Variants of a nanobody against a peanut peptidase A2 domain-containing protein

The target was a peptidase A2 domain-containing protein from Arachis hypogaea.

Target sequence: MSHLCPLYITTTLSGIKVNNILIDGGAAISLLPERMLIKVGKHPNDLIPRNIAVTDFNGTSTPARGLVTLTVKVGSSERNTVFVVVPSRASYNALLGRDWIHGVGAAFYCASECSSMDKRW

Starting nanobody, numbered sequentially along the chain: QVQLQESGGGLVQAGGSLRLSCAASERLSNFVEMGWYRQAPGKEREFVATIDDLGNTNYADSVKGRFTISRDNAKNTVYLQMNSLKPEDTAVYYCAAIRQRRGTLNFYWGQGTQVTVSS

Backbone model:
């Protein structure tokens, strides 16, 4: 069963105010469209290379550009979250998945690298 | 469980004003952020305004300068003052809240209140 409805927020990613951020508890991992990388103050050379693919709801797998860690701040809550950077044309500017919701994103991706961590979106 | 109850919706003519209220079943200090979202018939639910526990506010571009979000901690209530209403503002307005507990974020929605703006 999907979410009751999508939740979009505006918050701070590593000190940069970003609107249209989708919170999706149905996603295991957090995503950053590649077009947003420069906007959040990162360069492609900042990416940590990983052999990871992201599978969308249609079953289409897209190789990630790499990983980047951004600080997500909502009010007094602050979390370092690992984002999988993808060449996506999605309408959202970032997706925050269960790794962010439960506060385990950075530790999760630092501990393992695996295409099986690919979760349905 | 957290309950959010919206009130204050209704029918208003274009150019008019309404104030929406969202009463929470617990102290507002338990939430890292609260806000308002709206859904017009046949459209996706969209962001309107948020206020976080540090007092920072954010607004959708379509409502900036017309809508103001505020809170009253003593009444456990968040408000949305809507001025200069337009027919395009017609929607069901939902209150939403984010609570952090034991390292986990939980998301809550109210049942919604209808706002209808006639031309």
């Amino acid at each position: 069963m999907s979410h009751l409805c999508p939740l979009y927020i505006t918050t701070t990613l590593s000190g940069i105010k970003v609107n249209n951020i989708l919170i999706d508890g149905g996603a295991a991992i957090s995503l950053l469209p590649e077009r947003m990388l420069i906007k959040v103050g990162k360069h492609p050379n900042d990416l940590i290379p990983r052999n990871i693919a992201v599978t969308d709801f249609n079953g289409t797998s897209t190789p990630a550009r790499g990983l980047v860690t951004l600080t997500v701040k909502v009010g007094s809550s602050e979390r370092n979250t690992v984002f999988v950077v993808v060449p996506s044309r999605a309408s959202y500017n970032a997706l925050l998945g269960r790794d962010w919701i439960h506060g385990v994103g950075a530790a999760f991706y630092c501990a393992s690298e695996c295409s099986s961590m690919d979760k349905r979106w | 469980q957290v309950q959010l109850q919206e009130s204050g919706g209704g029918l208003v003519q274009a150019g008019g004003s309404l104030r929406l209220s969202c009463a929470a079943s617990e102290r507002l200090s338990n939430f890292v952020e609260m806000g308002w979202y709206r859904q017009a018939p046949g459209k996706e639910r969209e962001f309107v305004a948020t206020i976080d526990d540090l007092g920072n506010t954010n607004y959708a571009d379509s409502v900036k300068g017309r809508f103001t979000i505020s809170r009253d901690n003593a009444k456990n209530t968040v408000y949305l003052q809507m001025n200069s209403l337009k027919p395009e503002d017609t929607a069901v307005y939902y209150c939403a809240a984010i609570r952090q507990r034991r390292g986990t974020l939980n998301f809550y929605w109210g049942q919604g209140t209808q706002v209808t703006v006639s031309s």

All structures, and all judgments of how a swap affected binding, were computed rather than measured.

The first mutant changed the nanobody's Leu54 to Lys in CDR2, one of its binding loops, where leucine lay against target Gly75 and Ser76. It scored far below the starting design, which remained the current lead. The model could not place it reliably, perhaps because a flexible, charged side chain covered this target loop poorly.

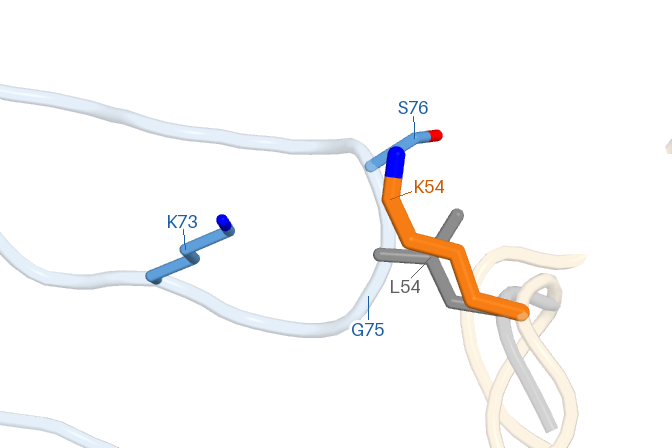
Leu54 to Lys is overlaid on the earlier pose near target Lys73, Gly75 and Ser76, with the old side chain gray, the new one orange and target residues blue. Each close-up shows one of several predicted models, with close polar atoms joined by dashes; only those that persist from model to model count as bonds in the text.

The next mutant combined Leu54 to His with Asn58 to Trp, also in CDR2. Asn58 had touched target Thr10 and hydrogen-bonded to Lys17. The pair was far inferior by the score, and its binding geometry was uncertain. Tryptophan cannot accept a hydrogen bond as asparagine does, though losing the leucine could also explain the result.

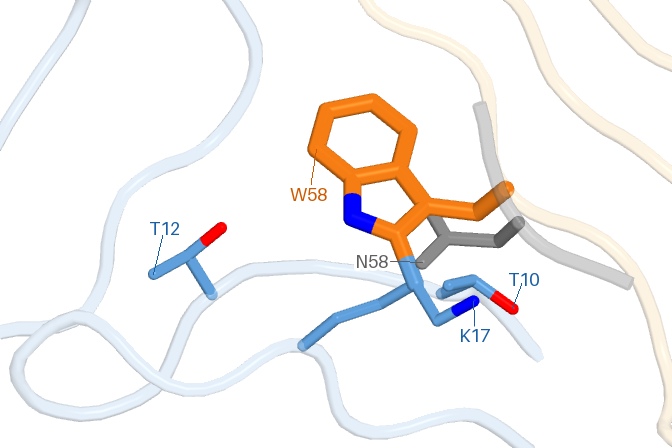
Asn58 to Trp is shown with target Thr10, Thr12 and Lys17.

Val32 to His in CDR1 came with Asp53 to Ser in CDR2. The valine had rested on target Ser77, while the aspartate hydrogen-bonded to both backbone and side chain of target Ser76. By the model, this mutant was much less likely to bind. No dependable complex emerged, and either histidine's bulk or serine's shorter reach may have been responsible.

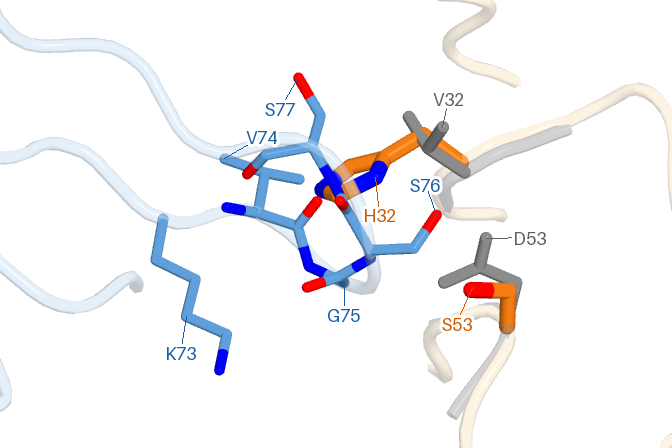
Val32 to His and Asp53 to Ser are overlaid on the earlier pose beside target Lys73 through Ser77.

Glu33 to Ala in CDR1 and Leu54 to Asp altered side chains that met target Val74 and the Gly75–Ser76 loop, respectively. The mutant scored below the current lead and had no clear placement. Both swaps shortened a side chain, possibly leaving this stretch of the target less well covered.

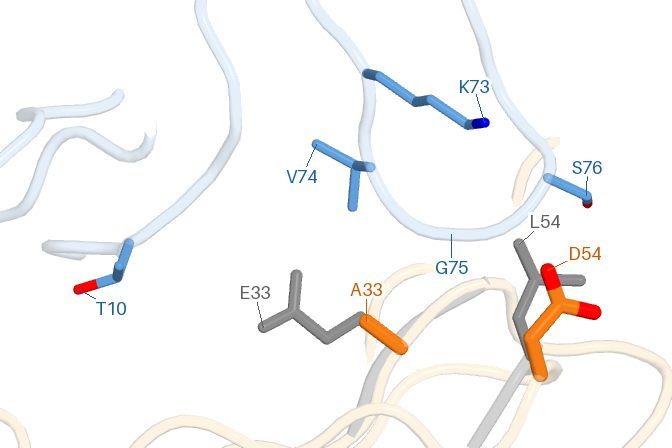
Glu33 to Ala and Leu54 to Asp are overlaid on the earlier pose near target Thr10 and Lys73 through Ser76.

Leu54 to Tyr was paired with Gly103 to His in the nanobody's CDR3, where the glycine backbone had hydrogen-bonded to target Arg79. The score put this mutant far below the current lead, with its contacts unresolved. Histidine may have disfavored a backbone shape open to glycine, or tyrosine may have fitted poorly in leucine's place.

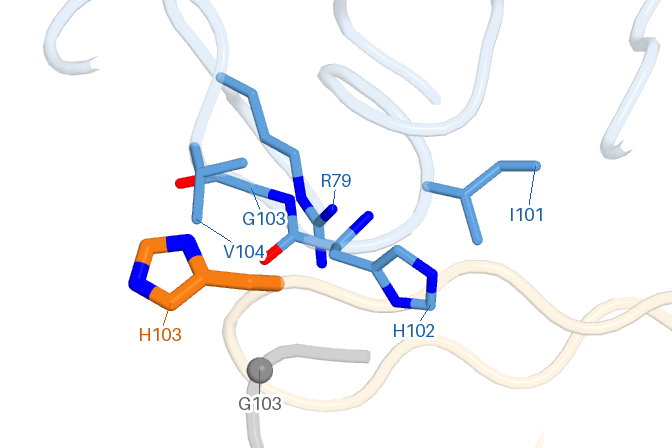
Nanobody Gly103 to His is overlaid on the earlier pose near target Arg79, Ile101 and His102.

Another mutant joined Val32 to Met, beside target Ser77, with Thr57 to Tyr, at a CDR2 position that only grazed target Lys17. It was far inferior by the score. Both replacements were larger and might have crowded the interface, but there was no trustworthy structure to confirm this.

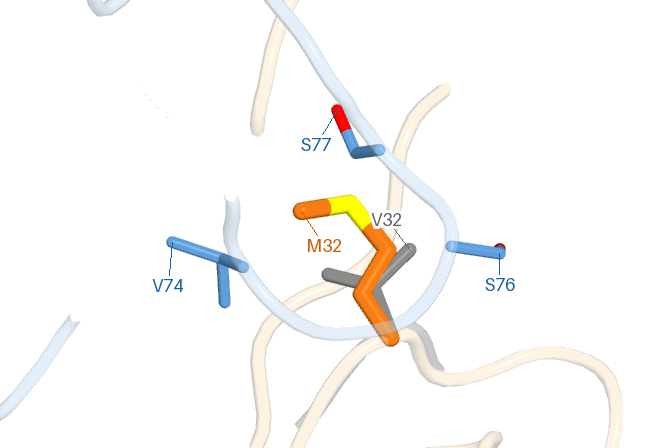
Val32 to Met is shown with target Val74, Ser76 and Ser77.

Glu33 to Leu was tried with Thr104 to Ser in CDR3. The glutamate had lain against target Val74, and the threonine had brushed target Arg79, Ile101 and His102. This mutant was superior by the score and became the current lead. Leu33 reached target Ile9 as well as Val74, while Ser104 kept the same light contacts. Leucine probably suited these hydrophobic residues better than a carboxylate did, although neither swap was tested alone.

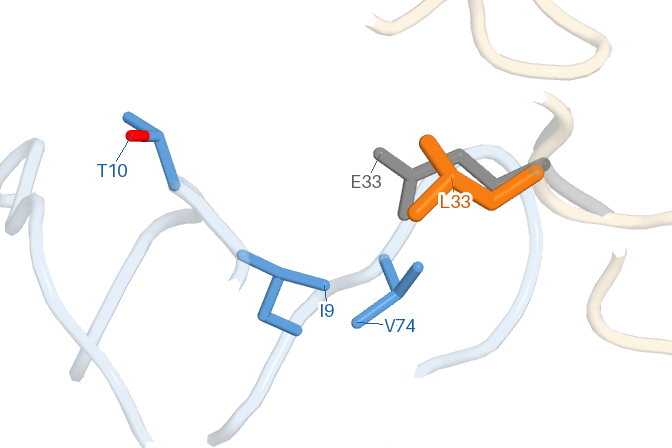
Glu33 to Leu is shown with target Ile9, Thr10 and Val74.

Leu33 to Glu, facing target Ile9 and Val74, was then combined with Asn56 to Arg, at a CDR2 position without lasting target contact. The model rated binding much less likely and found no convincing arrangement. Returning a charge to the hydrophobic patch was a plausible cause, though the arginine may have contributed.

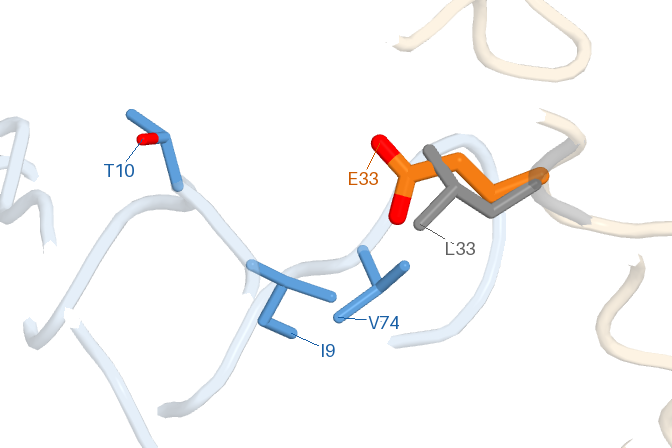
Leu33 to Glu is overlaid on the earlier pose near target Ile9, Thr10 and Val74.

The nanobody swaps Asp52 to Ala and Gly103 to Asn changed a CDR2 residue resting on target Gly75 and the glycine bonded to target Arg79. Together they scored far below the current lead, leaving the placement in doubt. Lost packing or a more restricted CDR3 backbone could each have accounted for this.

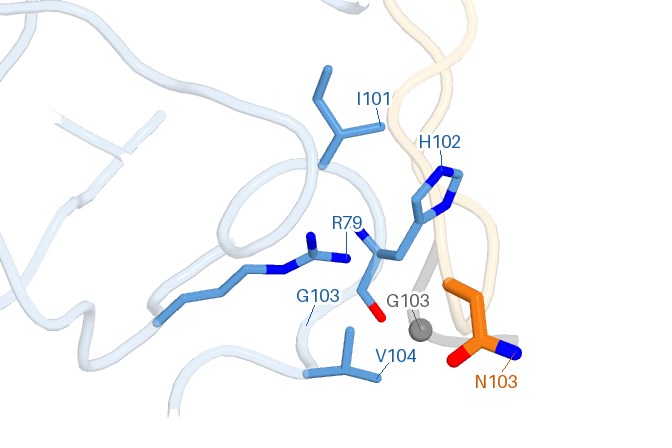
Nanobody Gly103 to Asn is overlaid on the earlier pose near target Arg79, Ile101 and His102.

Asp53 to Asn, at the bonds to target Ser76, accompanied Phe107 to Tyr in CDR3, where the ring sat among target Leu7, Ile23 and Ile101. The mutant was far inferior by the score and could not be positioned with confidence. Asparagine may have accepted hydrogen bonds less well than aspartate, and tyrosine may have pushed a hydroxyl into nonpolar surroundings.

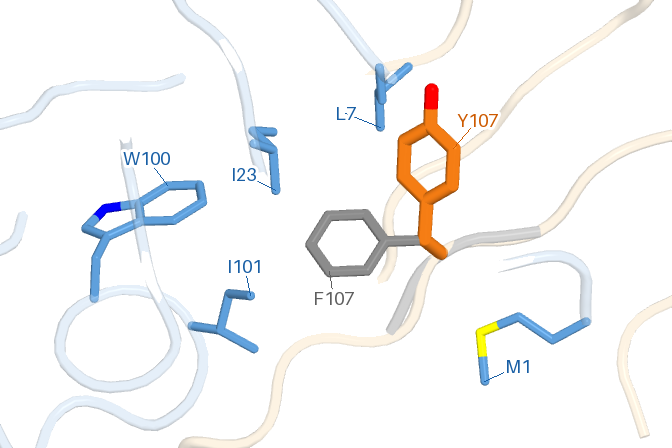
Phe107 to Tyr is overlaid on the earlier pose near target Leu7, Ile23, Trp100 and Ile101.

Asp53 to Ser was next made alone, again opposite target Ser76. By the model, binding was much less likely, and no reliable complex was found. This swap was therefore damaging by itself, probably because a short hydroxyl side chain could not engage both the backbone and side chain of Ser76.

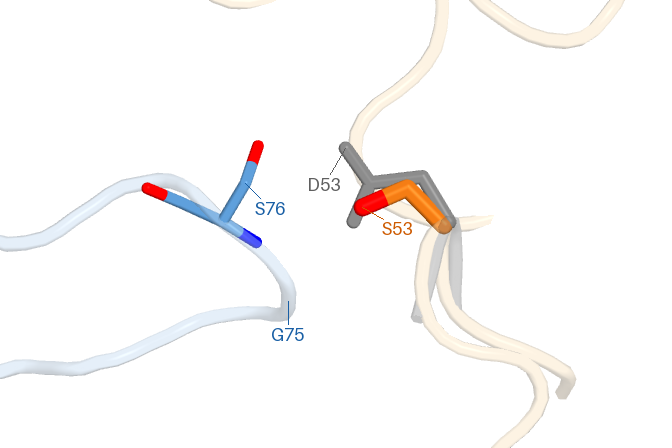
Asp53 to Ser is overlaid on the earlier pose beside target Gly75 and Ser76.

Leu33 to Val came with Ile98 to Trp in CDR3. The leucine had covered target Ile9 and Val74, and the isoleucine had leaned on target Leu7. This mutant scored far below the current lead, and its geometry was unresolved. Both sites stayed hydrophobic, suggesting a problem of fit, with valine too short or tryptophan too large.

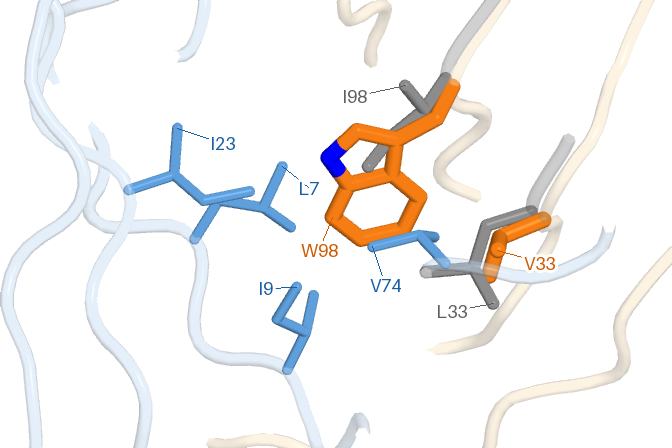
Leu33 to Val and Ile98 to Trp are overlaid on the earlier pose near target Leu7, Ile9, Ile23 and Val74.

Ala96 to Thr changed a residue at the base of CDR3 that just reached target Leu7. The mutant was inferior by the score. Threonine made the same faint contact, while framework Arg45 lost its packing against target Cys5. The branched side chain may have shifted how the nanobody sat.

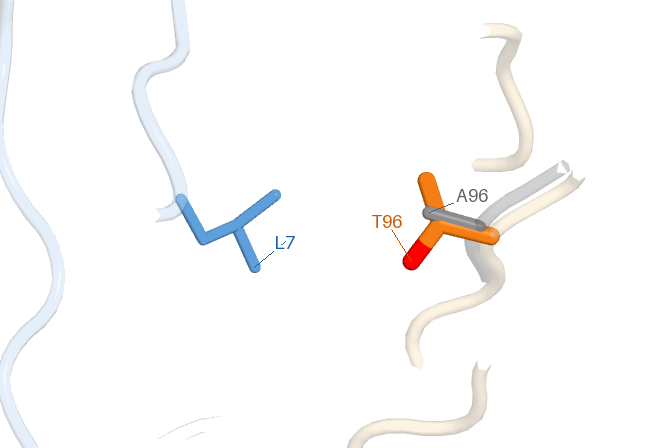
Ala96 to Thr is shown with target Leu7.

Gln100 to Lys replaced a CDR3 residue hydrogen-bonded to target Ser77. The mutant scored above the current lead and took its place. Lys100 only skimmed target Ser76, and nanobody Leu105 lost its packing against target Ile101, so the contacts did not explain the gain.

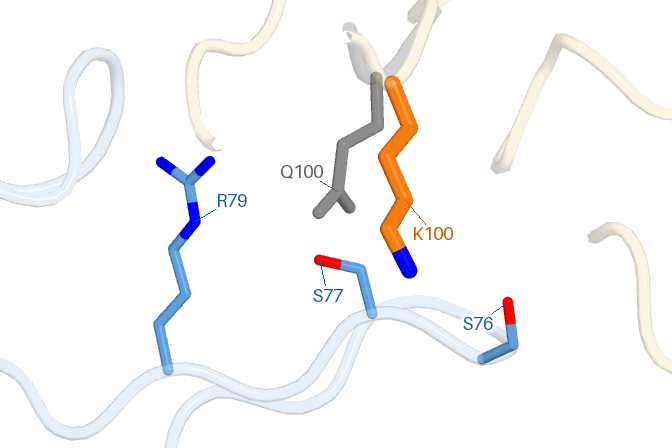
Gln100 to Lys is shown with target Ser76, Ser77 and Arg79.

Val32 to Pro was combined with Phe107 to Val. In the current lead, Val32 lightly touched target Val74 through Ser77, while Phe107 lay against target Leu7, Ile23, Trp100 and Ile101. The mutant was more likely to bind, by the model, and both swaps were carried forward. Pro32 settled against target Val74 and Ser77, Val107 retained target Leu7 and Ile23, and nanobody Ile98 gained contact with Ile23. Proline may have steadied CDR1, or valine may have made room for Ile98, but their effects were not separated.

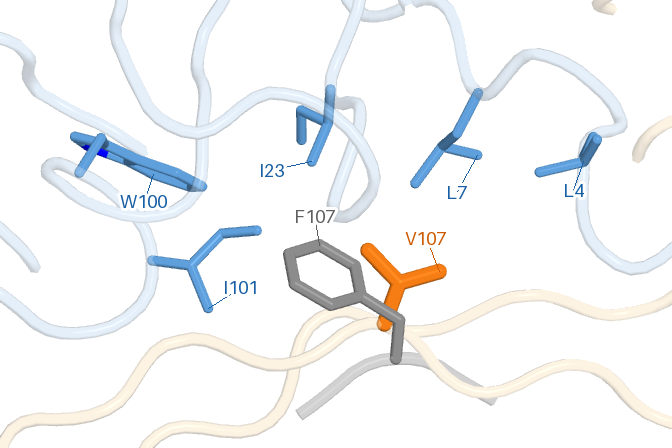
Phe107 to Val is shown with target Leu4, Leu7, Ile23, Trp100 and Ile101.

Pro32 to Ala, facing target Val74 and Ser77, was paired with Asn58 to Glu, facing target Thr10 and Lys17. The result was far inferior by the score. Glu58 kept Thr10 and formed a salt bridge with Lys17, and a backbone hydrogen bond appeared between nanobody Gly103 and target Gly103. However, Ala32 lost Ser77, and nanobody Ile98 lost target Ile23. Looser packing may have outweighed the new polar contacts.

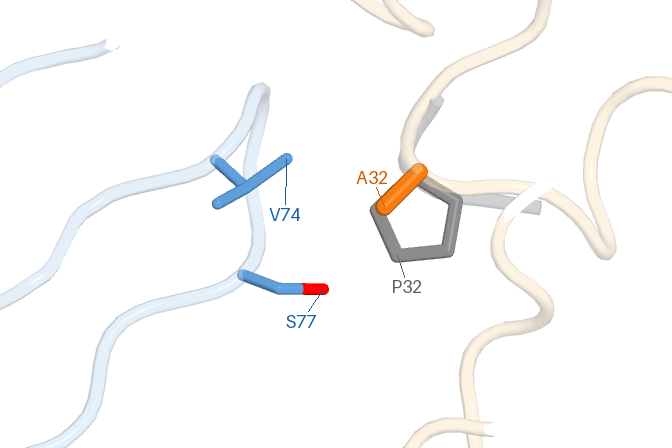
Pro32 to Ala is shown with target Val74 and Ser77.

Leu105 to Val and Asn106 to Phe changed neighbors in CDR3. The leucine had rested on target Arg79 and Trp100 and shared a backbone hydrogen bond with Ile101, while the asparagine grazed target Ile101 and His102. The mutant scored below the current lead. Val105 kept the bond and Trp100 but traded packing against Arg79 for Ile101, and Phe106 found no stable partner. Nanobody Lys100 also came near target Arg79, so repulsion between positive charges may have contributed.

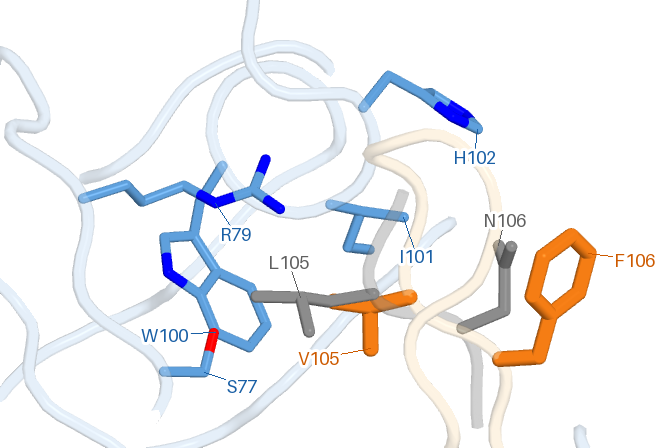
Leu105 to Val and Asn106 to Phe are shown with target Arg79, Trp100, Ile101 and His102.

Asn106 to Pro changed only the residue grazing target Ile101 and His102. It scored about level with the current lead, which was kept. Pro106 still brushed Ile101, and nanobody Ser104 gained a hydrogen bond to that residue's backbone. The asparagine side chain probably contributed little.

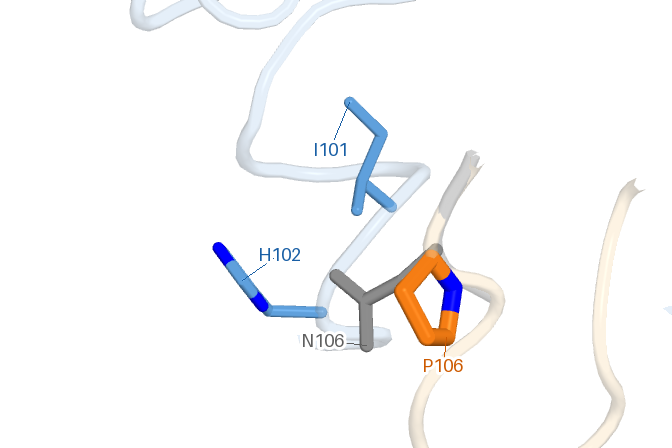
Asn106 to Pro is shown with target Ile101 and His102.

Asp53 to Gly removed the side chain that lay against and hydrogen-bonded to target Ser76. The model judged this mutant much less likely to bind and gave it no secure placement. As with serine, loss of the carboxylate's hydrogen bonds was the likely reason.

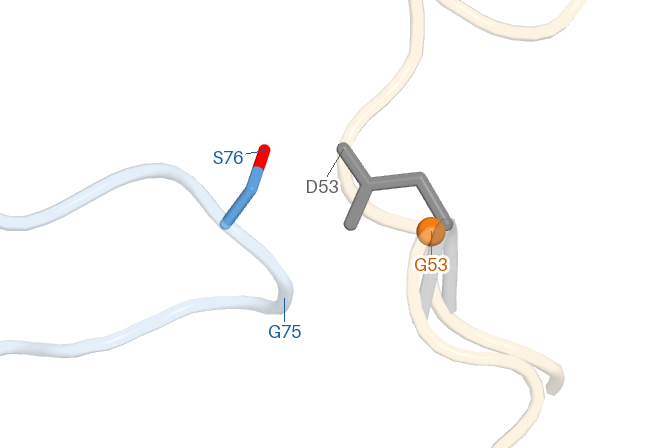
Asp53 to Gly is overlaid on the earlier pose beside target Gly75 and Ser76.

The best design overall carried Val32 to Pro, Glu33 to Leu, Gln100 to Lys, Thr104 to Ser and Phe107 to Val. It scored far above the start, and its interface was predicted with confidence.

Final sequence: QVQLQESGGGLVQAGGSLRLSCAASERLSNFPLMGWYRQAPGKEREFVATIDDLGNTNYADSVKGRFTISRDNAKNTVYLQMNSLKPEDTAVYYCAAIRKRRGSLNVYWGQGTQVTVSS

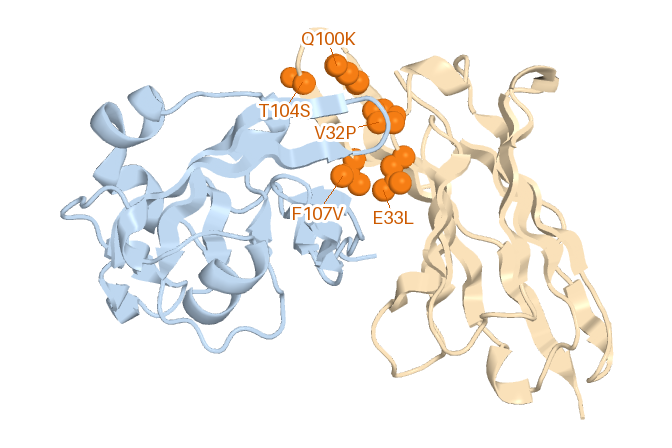
The whole final complex is shown with the target pale blue, the nanobody pale orange and side chains that differ from the start as orange spheres.

The predictions favored a binder that closely followed target Val74 through Ser77. The clearest requirement was nanobody Asp53, bonded to target Ser76 and flanked by Asp52 and Leu54. Paired swaps supported proline at binder position 32, leucine at 33 over target Ile9 and Val74, and asparagine at 58 beside target Lys17. The hydrophobic surface around target Leu7 and Ile23 was covered by nanobody Ile98 and Val107, with framework Tyr37 and Trp109. Nearby, nanobody Gly103 and Leu105 supplied backbone hydrogen bonds to target Arg79 and Ile101. Lysine was preferred at binder position 100 for no evident structural reason, and position 106 tolerated proline.

The predictions argued against shortening the binder's Asp53, putting lysine at 54 or placing threonine at 96. Less certainly, because the swaps came in pairs, they also disfavored a negative charge at 33, bulky residues at 32 or 98, tyrosine at 107 and replacement of the binder's Gly103.